# Mutating a minibinder against a DUF559 protein

The target is a DUF559 domain-containing protein from Bacteroidota: MLSVNSKLNHPIYHGAKAKTLSKAHDLRLDMTPMERVLWNELRNKKVLGYRFRRQHAISQFIVDFYCHEAKLVIEVDGGYHTIPDQKEYDEGRTAELENLGLKLIRFTNKEVELDIKKVINQITNYLQHFAPPKSSPVGRT

The starting design is an 86-residue minibinder: SKEREKNWKELKEIAEKNNLGLEEETKIEKDKNGKEIAVQYMYVIDKKTGEKLPLYPAERPPKDPDAEFTGEELDDTLGDLEMLLQ

Structure prediction before any mutation:
């Protein structure tokens, strides 16, 4: 049975609050240029048929991109919140995401701007680890 | 466009398979400067309870509030719907 409360409690949000979900919707309307570049490559299942989500709420955080099937978070540098100590905030954020069983891959704005093909290749290599070909006798590790 | 048509068809198929209604509604709202804008909502409806869940809203020009959702907007909507079903 589907309901409004089901969206708020769905496992892909990992306990996110309604306020965080509302902010994620607002951020989808105002993506940075480099987030837009990467989104154009990820959206509509373009990478190995995986569904990515943009500006996805997880716990108390909003991540740039999330793939639930692969438990993969992707972030592009320059999407941080205004925090006096960026390094400490980033370390705590990473630890919490990893405690949820999520893999985090970060790219800089320059990597996306200057070498989007390399960025996509790195993402593809990760996803191939999780999605063995149907004709392959080898399972995922 | 072909992307829009593909995504719209997929959305309808997923909704039908899961006994969900889809409803569109356009409201005239005011931005922070008091100017009118059209905001188009797509709702997923639990046919059993009647509960509506708003999905990705889209701004539309006031003179054409019925403009079609784009392929990108439908991809966002598909992502939200797939989340609710998994």
């Amino acid at each position: 049975m589907l309901s409004v409360n089901s969206k708020l409690n769905h496992p892909i949000y990992h306990g996110a609050k309604a306020k965080t979900l509302s902010k994620a919707h607002d951020l989808r309307l105002d993506m940075t240029p480099m987030e837009r570049v990467l989104w154009n490559e990820l959206r509509n299942k373009k990478v190995l048929g995986y569904r990515f989500r943009r500006q996805h709420a997880i716990s108390q955080f909003i991540v740039d991109f999330y793939c639930h099937e692969a438990k993969l978070v992707i972030e592009v540098d320059g999407g941080y919140h205004t925090i006096p100590d960026q390094k400490e905030y980033d370390e705590g954020r990473t630890a919490e995401l990893e405690n949820l069983g999520l893999k985090l891959i970060r790219f800089t704005n320059k990597e996306v701007e200057l070498d989007i093909k390399k960025v996509i290749n790195q993402i593809t290599n990760y996803l191939q680890h999780f999605a063995p070909p149907k004709s392959s006798p080898v399972g995922r590790t | 466009s072909k992307e829009r048509e593909k995504n719209w068809k997929e959305l309808k198929e997923i909704a039908e398979k899961n006994n969900l209604g889809l409803e569109e509604e356009t409201k005239i709202e005011k931005d922070k400067n008091g100017k009118e804008i059209a905001v188009q909502y797509m709702y997923v409806i639990d046919k059993k309870t009647g509960e509506k869940l708003p999905l990705y809203p889209a701004e539309r020009p006031p003179k054409d509030p019925d403009a079609e959702f784009t392929g990108e907007e439908l991809d966002d909507t598909l992502g939200d719907l797939e989340m609710l079903l998994q």

The site is rich in positive charge, with the target's R28, R36, R43, R51, R53 and R54 spread over helices, strands and loops. The starting binder meets them mainly with acidic residues on its second helix, while its strands touch the target's N-terminal stretch.

Every structure and effect on binding here comes from computation, not experiment. Each trial is compared with the parent sequence, meaning the best design so far.

## Trial 1: E51->D, L78->R, E82->I

Predicted binding after E51->D, L78->R and E82->I is sharply reduced, and no reliable complex emerges. In the parent sequence, strand residue E51 hydrogen-bonds to the backbone of target V4. On the second helix, L78 rests against target R51 and E82 forms a salt bridge with it. Placing a positive charge beside that arginine while removing a negative one could be costly.

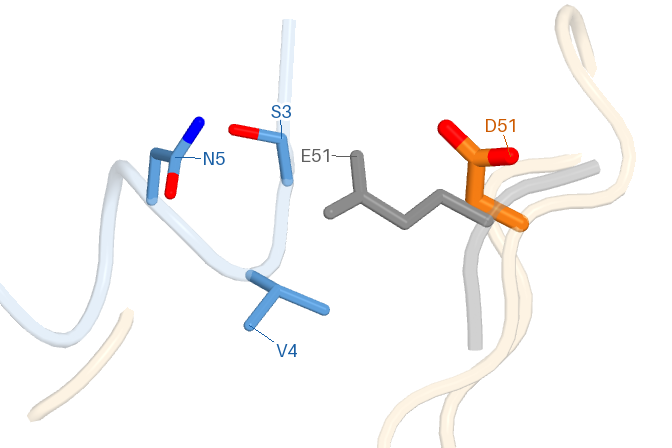
E51->D laid onto the parent pose near target S3, V4 and N5, with the old side chain gray, the new one orange and target residues blue. Throughout, dashed lines are the polar contacts of just the one model drawn; the text goes by what most predictions agree on, which may be fewer bonds.

## Trial 2: E51->Q, D80->W, M83->Y

With E51->Q, D80->W and M83->Y, the binder is expected to bind about as before. Its pose shifts, and Q51 now touches target Y13. On the second helix, W80 trades salt bridges with target R28 and R53 for packing against L21 and A24. Y83 keeps methionine's contacts with target H10 and R53 and adds H56, but loses others. Gains and losses may cancel, so the parent sequence stays.

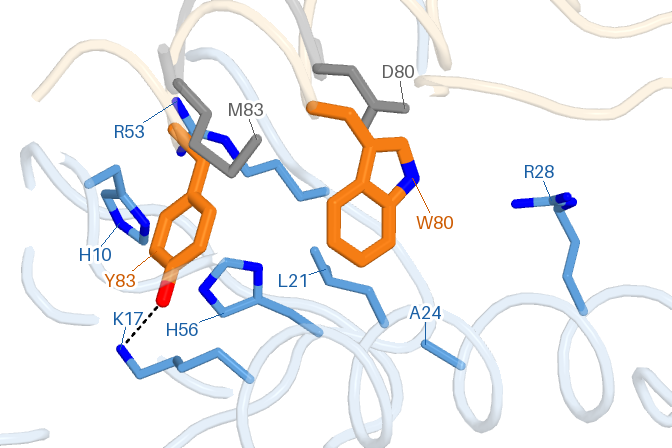
M83->Y and D80->W with target H10, L21, A24, R28, R53 and H56.

## Trial 3: D75->N, M83->A, L84->E

D75->N, M83->A and L84->E together are a large predicted loss, leaving the binder without a dependable pose. All three sit on the second helix. Asparagine lacks the charge D75 uses to pair with target R51, and alanine cannot match M83's reach across target K7, H10, I12, Y13 and R53. Glutamate puts charge where L84 meets target L2 and K7. Any of these could be responsible.

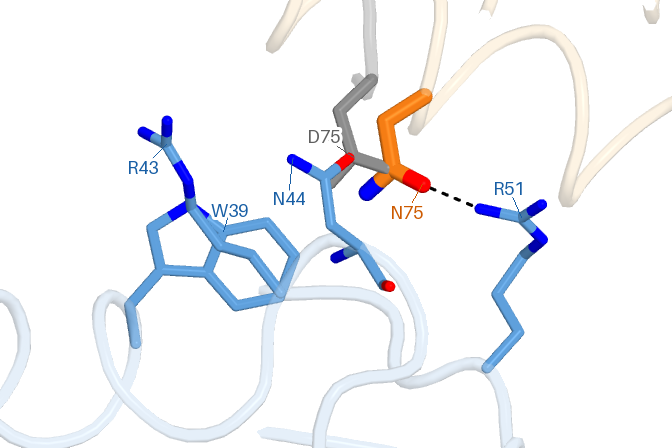
D75->N with target W39, R43, N44 and R51.

## Trial 4: G79->N

G79->N is predicted to reduce affinity greatly, with no convincing docked structure. In the parent sequence, this helix glycine makes a backbone hydrogen bond to target R53. Having no side chain lets glycine approach a partner closely, and asparagine probably disturbs that fit.

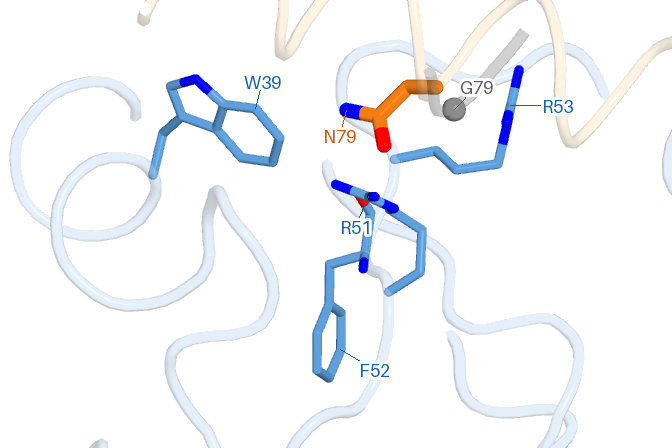
G79->N laid onto the parent pose beside target R51, F52 and R53.

## Trial 5: E10->V, V44->K, L85->V

Set against the parent sequence, the E10->V, V44->K, L85->V variant is judged far worse in modelled binding. Its placement is uncertain. Valine removes the salt bridge from E10, on the first helix, to target R51. Lysine brings charge to a strand position that touches target L2. L85 only grazes target H10, so the other two mutations are likelier suspects.

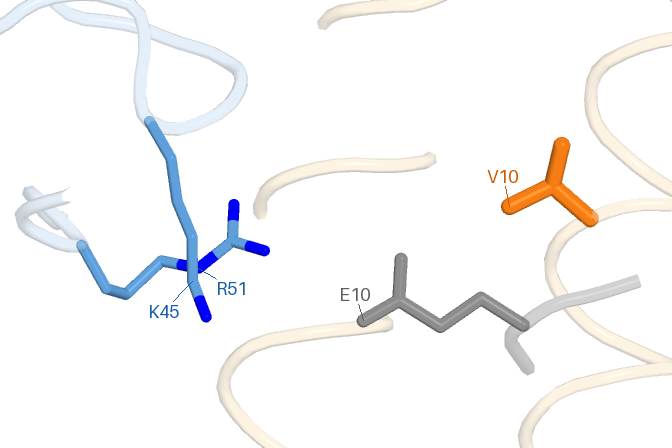
E10->V with target K45 and R51.

## Trial 6: L53->Q, D80->S, L84->R

Computed binding falls steeply after L53->Q, D80->S and L84->R, and the complex is no longer well defined. Two binder leucines become polar: strand residue L53, which lies against target V4, and L84, which contacts target L2 and K7. Serine also gives up D80's salt bridges without offering much nonpolar surface in return.

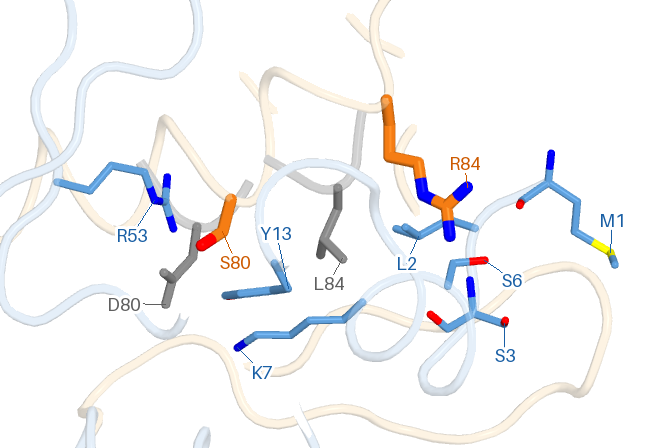
D80->S and L84->R laid onto the parent pose near target L2, K7, Y13 and R53.

## Trial 7: G79->P

With G79->P, the binder is expected to bind far less avidly, and it finds no trustworthy pose. Proline adds a ring where glycine's backbone bonds to target R53. It also lacks the amide hydrogen that a helix needs, so it may both crowd the target and bend the binder.

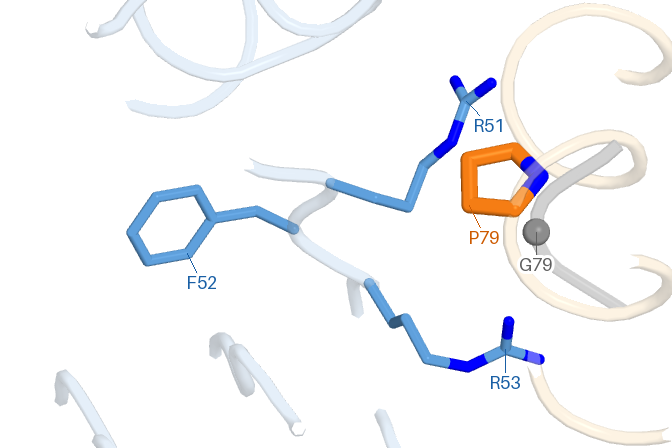
G79->P laid onto the parent pose beside target R51, F52 and R53.

## Trial 8: P57->K

P57->K is a predicted gain for binding. The proline, on the binder's third strand, has no lasting contact with the target. Lysine packs against target H25 and engages it through a backbone hydrogen bond, although binder D75 stops packing against target R43. The new contact, or a freer backbone, may explain the gain. This variant becomes the parent sequence.

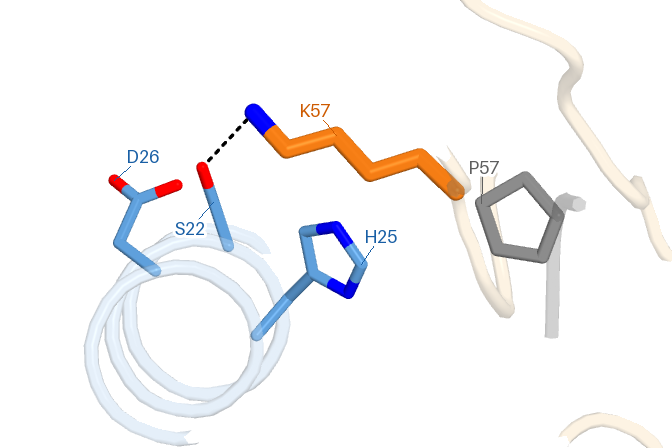
P57->K with target S22, H25 and D26.

## Trial 9: V44->A, P65->A, E82->L

In the modelled complex, V44->A, P65->A and E82->L weaken affinity substantially. Binder V44 only brushes target L8, and alanine loses even that. Loop position 65 has no persistent target contact either way. The clearest loss is E82's salt bridge and packing with target R51, which leucine hardly reaches, but the alanines could also affect the binder's fold.

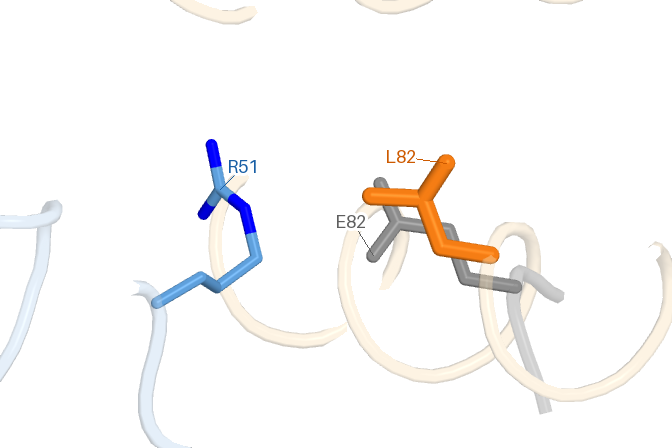
E82->L with target R51.

## Trial 10: L20->K, D75->E, L85->I

The L20->K, D75->E, L85->I variant is judged far below the parent sequence in predicted binding, with no settled pose. Lysine replaces a strand leucine that touches target V4. Glutamate lengthens the acid contacting target N44 and R51. Isoleucine adds branching near the end of the helix, where L85 makes a backbone hydrogen bond to target K7. Their effects cannot be separated.

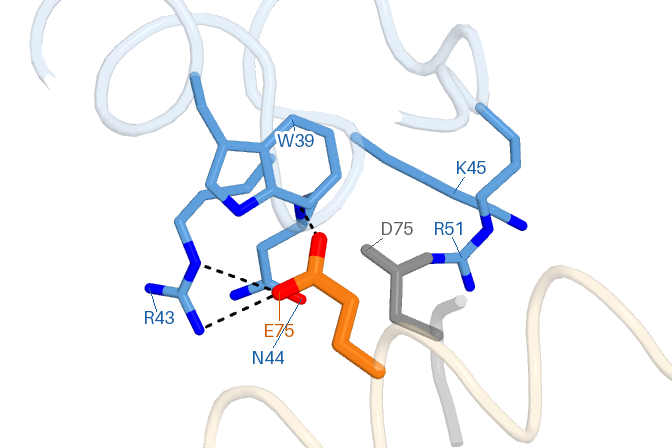
D75->E with target W39, R43, N44, K45 and R51.

## Trial 11: G79->N, D80->F, Q86->E

Predicted binding after G79->N, D80->F and Q86->E is reduced. This time N79 is accommodated, lying against target R51 and R53 and hydrogen-bonding to the backbone of F52. F80 swaps salt bridges for packing on target K17 and L21, and terminal E86 pairs with target R53.

Elsewhere, binder E72 loses its hydrogen bond to target W39, and E82 stops packing on target R51. Making room for asparagine may displace the helix, though that is only an inference.

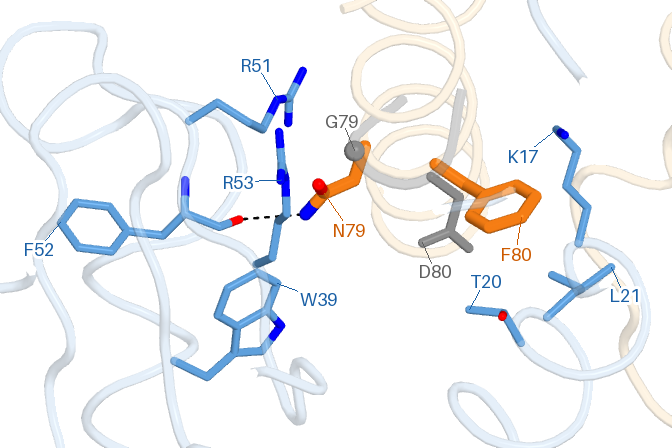
D80->F and G79->N with target K17, L21, W39, R51, F52 and R53.

## Trial 12: E51->S, L55->Y, G79->D

With E51->S, L55->Y and G79->D, the binder is expected to bind much more weakly, and its position is unresolved. On the third strand, serine shortens a residue that hydrogen-bonds to target N9, and tyrosine enlarges one with no regular target contact. Aspartate's charge should suit target R51 and R53, but there may be too little room for it.

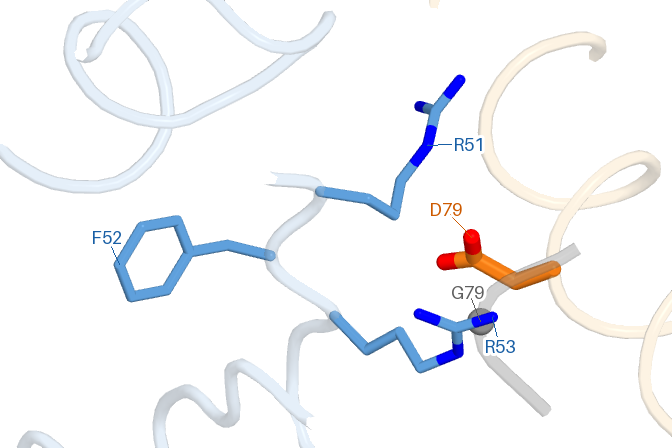
G79->D with target R51, F52 and R53.

## Trial 13: L53->V, D76->S, L78->W

L53->V, D76->S and L78->W amount to a heavy predicted loss, with no credible complex. Binder L53 only skims target L8, so the helix mutations look more consequential. Serine removes D76's salt bridge to target R54, and tryptophan may be too bulky where L78 meets target R51.

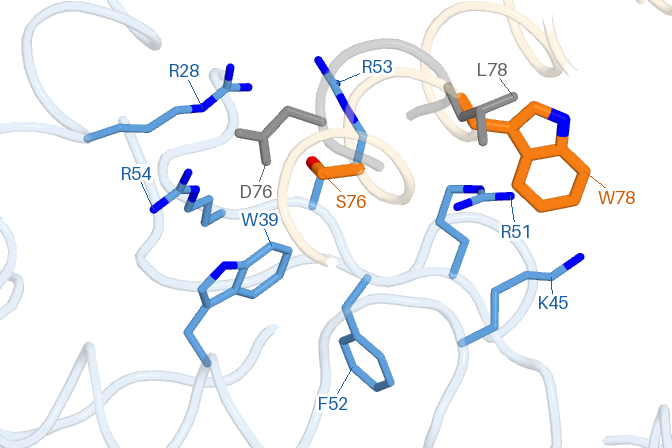
D76->S and L78->W laid onto the parent pose near target R28, W39, R51 and R54.

## Trial 14: L20->N, E51->N, L78->Q

L20->N, E51->N and L78->Q are computed to lower affinity severely, and no clear binding mode remains. Polar amides replace the leucines touching target V4 and R51, while E51, which bonds to target N9, is shortened and neutralized. Lost hydrophobic packing is a plausible cause.

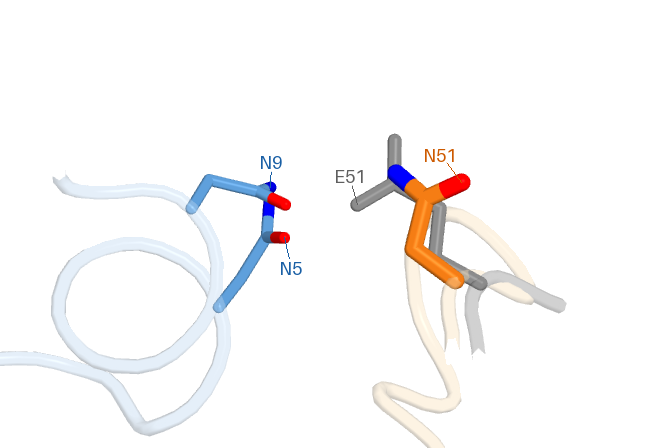
E51->N laid onto the parent pose near target N5 and N9.

## Trial 15: D75->E, L78->I, Q86->E

The D75->E, L78->I, Q86->E variant is judged better than the parent sequence in predicted binding. The longer E75 switches its salt bridge from target R51 to R43, packs against W39 and keeps the hydrogen bond to N44's backbone. I78 preserves the contact with target R51. E86 retains its hold on target H68 and adds a salt bridge to R53, while binder D80 loses its own bridge to that arginine.

All three are carried forward. Both glutamates appeared earlier in losing combinations, a reminder that a group's result says little about each member.

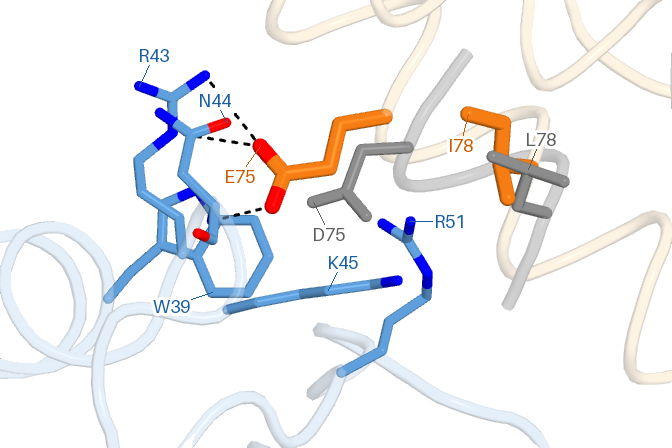
D75->E and L78->I with target W39, R43, N44, K45 and R51.

## Trial 16: N19->G, D80->F, E82->L

Modelled binding improves after N19->G, D80->F and E82->L. Loop position 19 stays clear of the target. F80 gives up a hydrogen bond to target H25 and a salt bridge to R28, and packs against L21, A24 and H25, a surface suited to an aromatic ring. Binder D76 picks up the bridge to R28.

L82 replaces salt bridges to target R51 and R53 with packing on R53. The binder may be gaining nonpolar contact while other acids cover those arginines. All three mutations join the parent sequence.

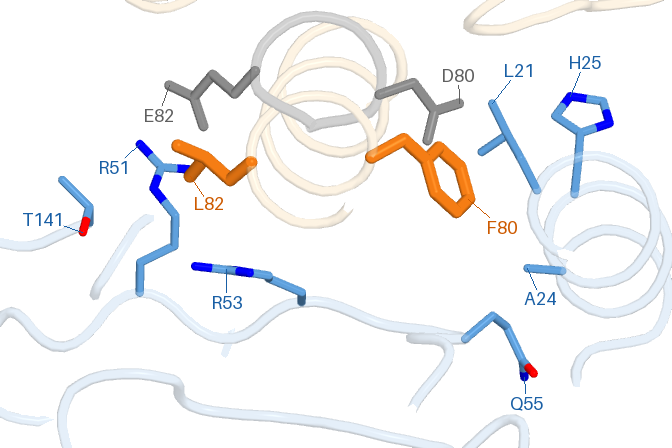
D80->F and E82->L with target L21, A24, H25, R51 and R53.

## Trial 17: L20->I, K52->E, G79->A

With L20->I, K52->E and G79->A, the binder is expected to bind far less tightly and cannot be placed reliably. Neither strand residue consistently touches the target, and G79 now only grazes target R53, so lost contacts explain little. Even a methyl group may crowd position 79, or the strand mutations may unsettle the fold.

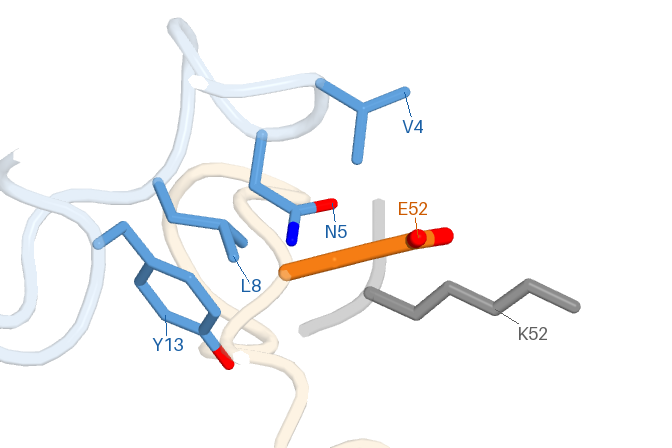
K52->E laid onto the parent pose near target V4, N5, L8 and Y13.

## Trial 18: E10->L, L53->Y, L82->M

E10->L, L53->Y and L82->M are a major predicted loss, without a firm pose. Leucine removes binder E10's salt bridge to target R51. Tyrosine adds bulk where binder L53 now meets target Y13, and methionine puts a more flexible chain against target R53. None is tested alone.

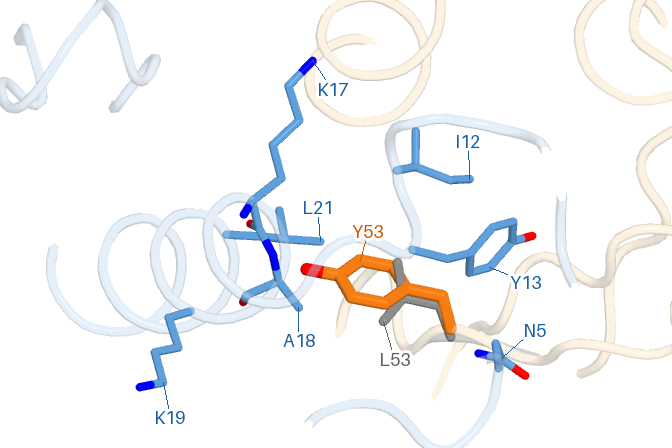
L53->Y laid onto the parent pose near target I12, Y13, K17 and L21.

## Trial 19: L82->E

L82->E is predicted to reduce affinity, even though restoring glutamate brings back salt bridges to target R51 and R53. Binder E10 and E86 already pair with these arginines, so another acid may add less than leucine's packing does. This single mutation supports L82 in the current parent sequence, but trial 9, where it appeared in a much poorer variant, warns against generalizing.

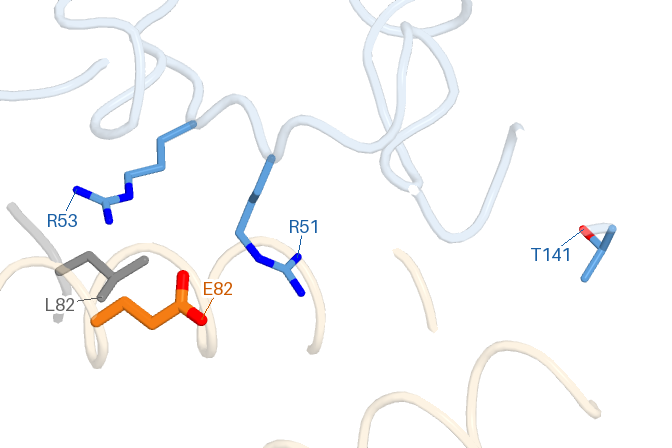
L82->E with target R51, R53 and T141.

## The resulting design

The best design comes from trial 16 and carries N19->G, P57->K, D75->E, L78->I, D80->F, E82->L and Q86->E. Its predicted binding is far better than the starting design's, and its interface is modelled with confidence.

Its sequence is: SKEREKNWKELKEIAEKNGLGLEEETKIEKDKNGKEIAVQYMYVIDKKTGEKLPLYKAERPPKDPDAEFTGEELEDTIGFLLMLLE

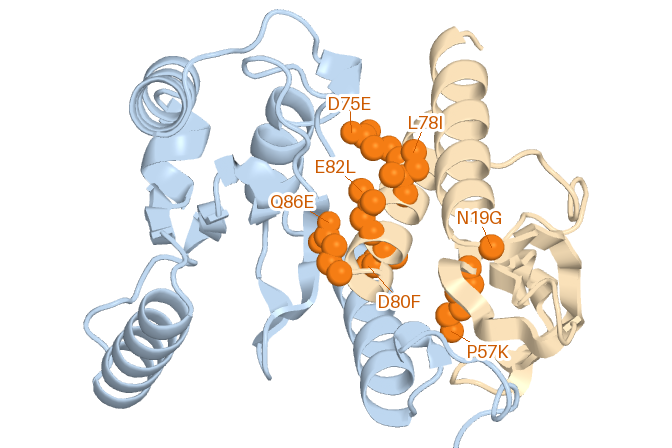
The whole final complex, with the target pale blue, the binder pale orange and side chains that differ from the start as orange spheres.

## What this target wants

The predictions favor a helix that combines well-placed acids with hydrophobic packing. Binder E72, E75 and D76 cover target R28, R36, R43 and R54, while E86 pairs with target R53. From the first helix, E3 and E10 reach target R43 and R51.

The helix's far end appears to prefer nonpolar side chains. Binder F80, M83 and L84 gather around target L21, and leucine is favored over glutamate at 82 in this design. On the third strand, binder L53 meets target Y13, and Y56 meets H25 and R28. Lysine is favored over proline at 57, although its contact with target H25 does not persist in the final model.

The predictions argue against replacing G79, since every variant that does so fares worse, including two single mutations. More tentatively, because the evidence comes from combinations, they disfavor removing the acids at 10, 75 and 76, making 20 or 84 polar, and putting a polar or very bulky residue at 78.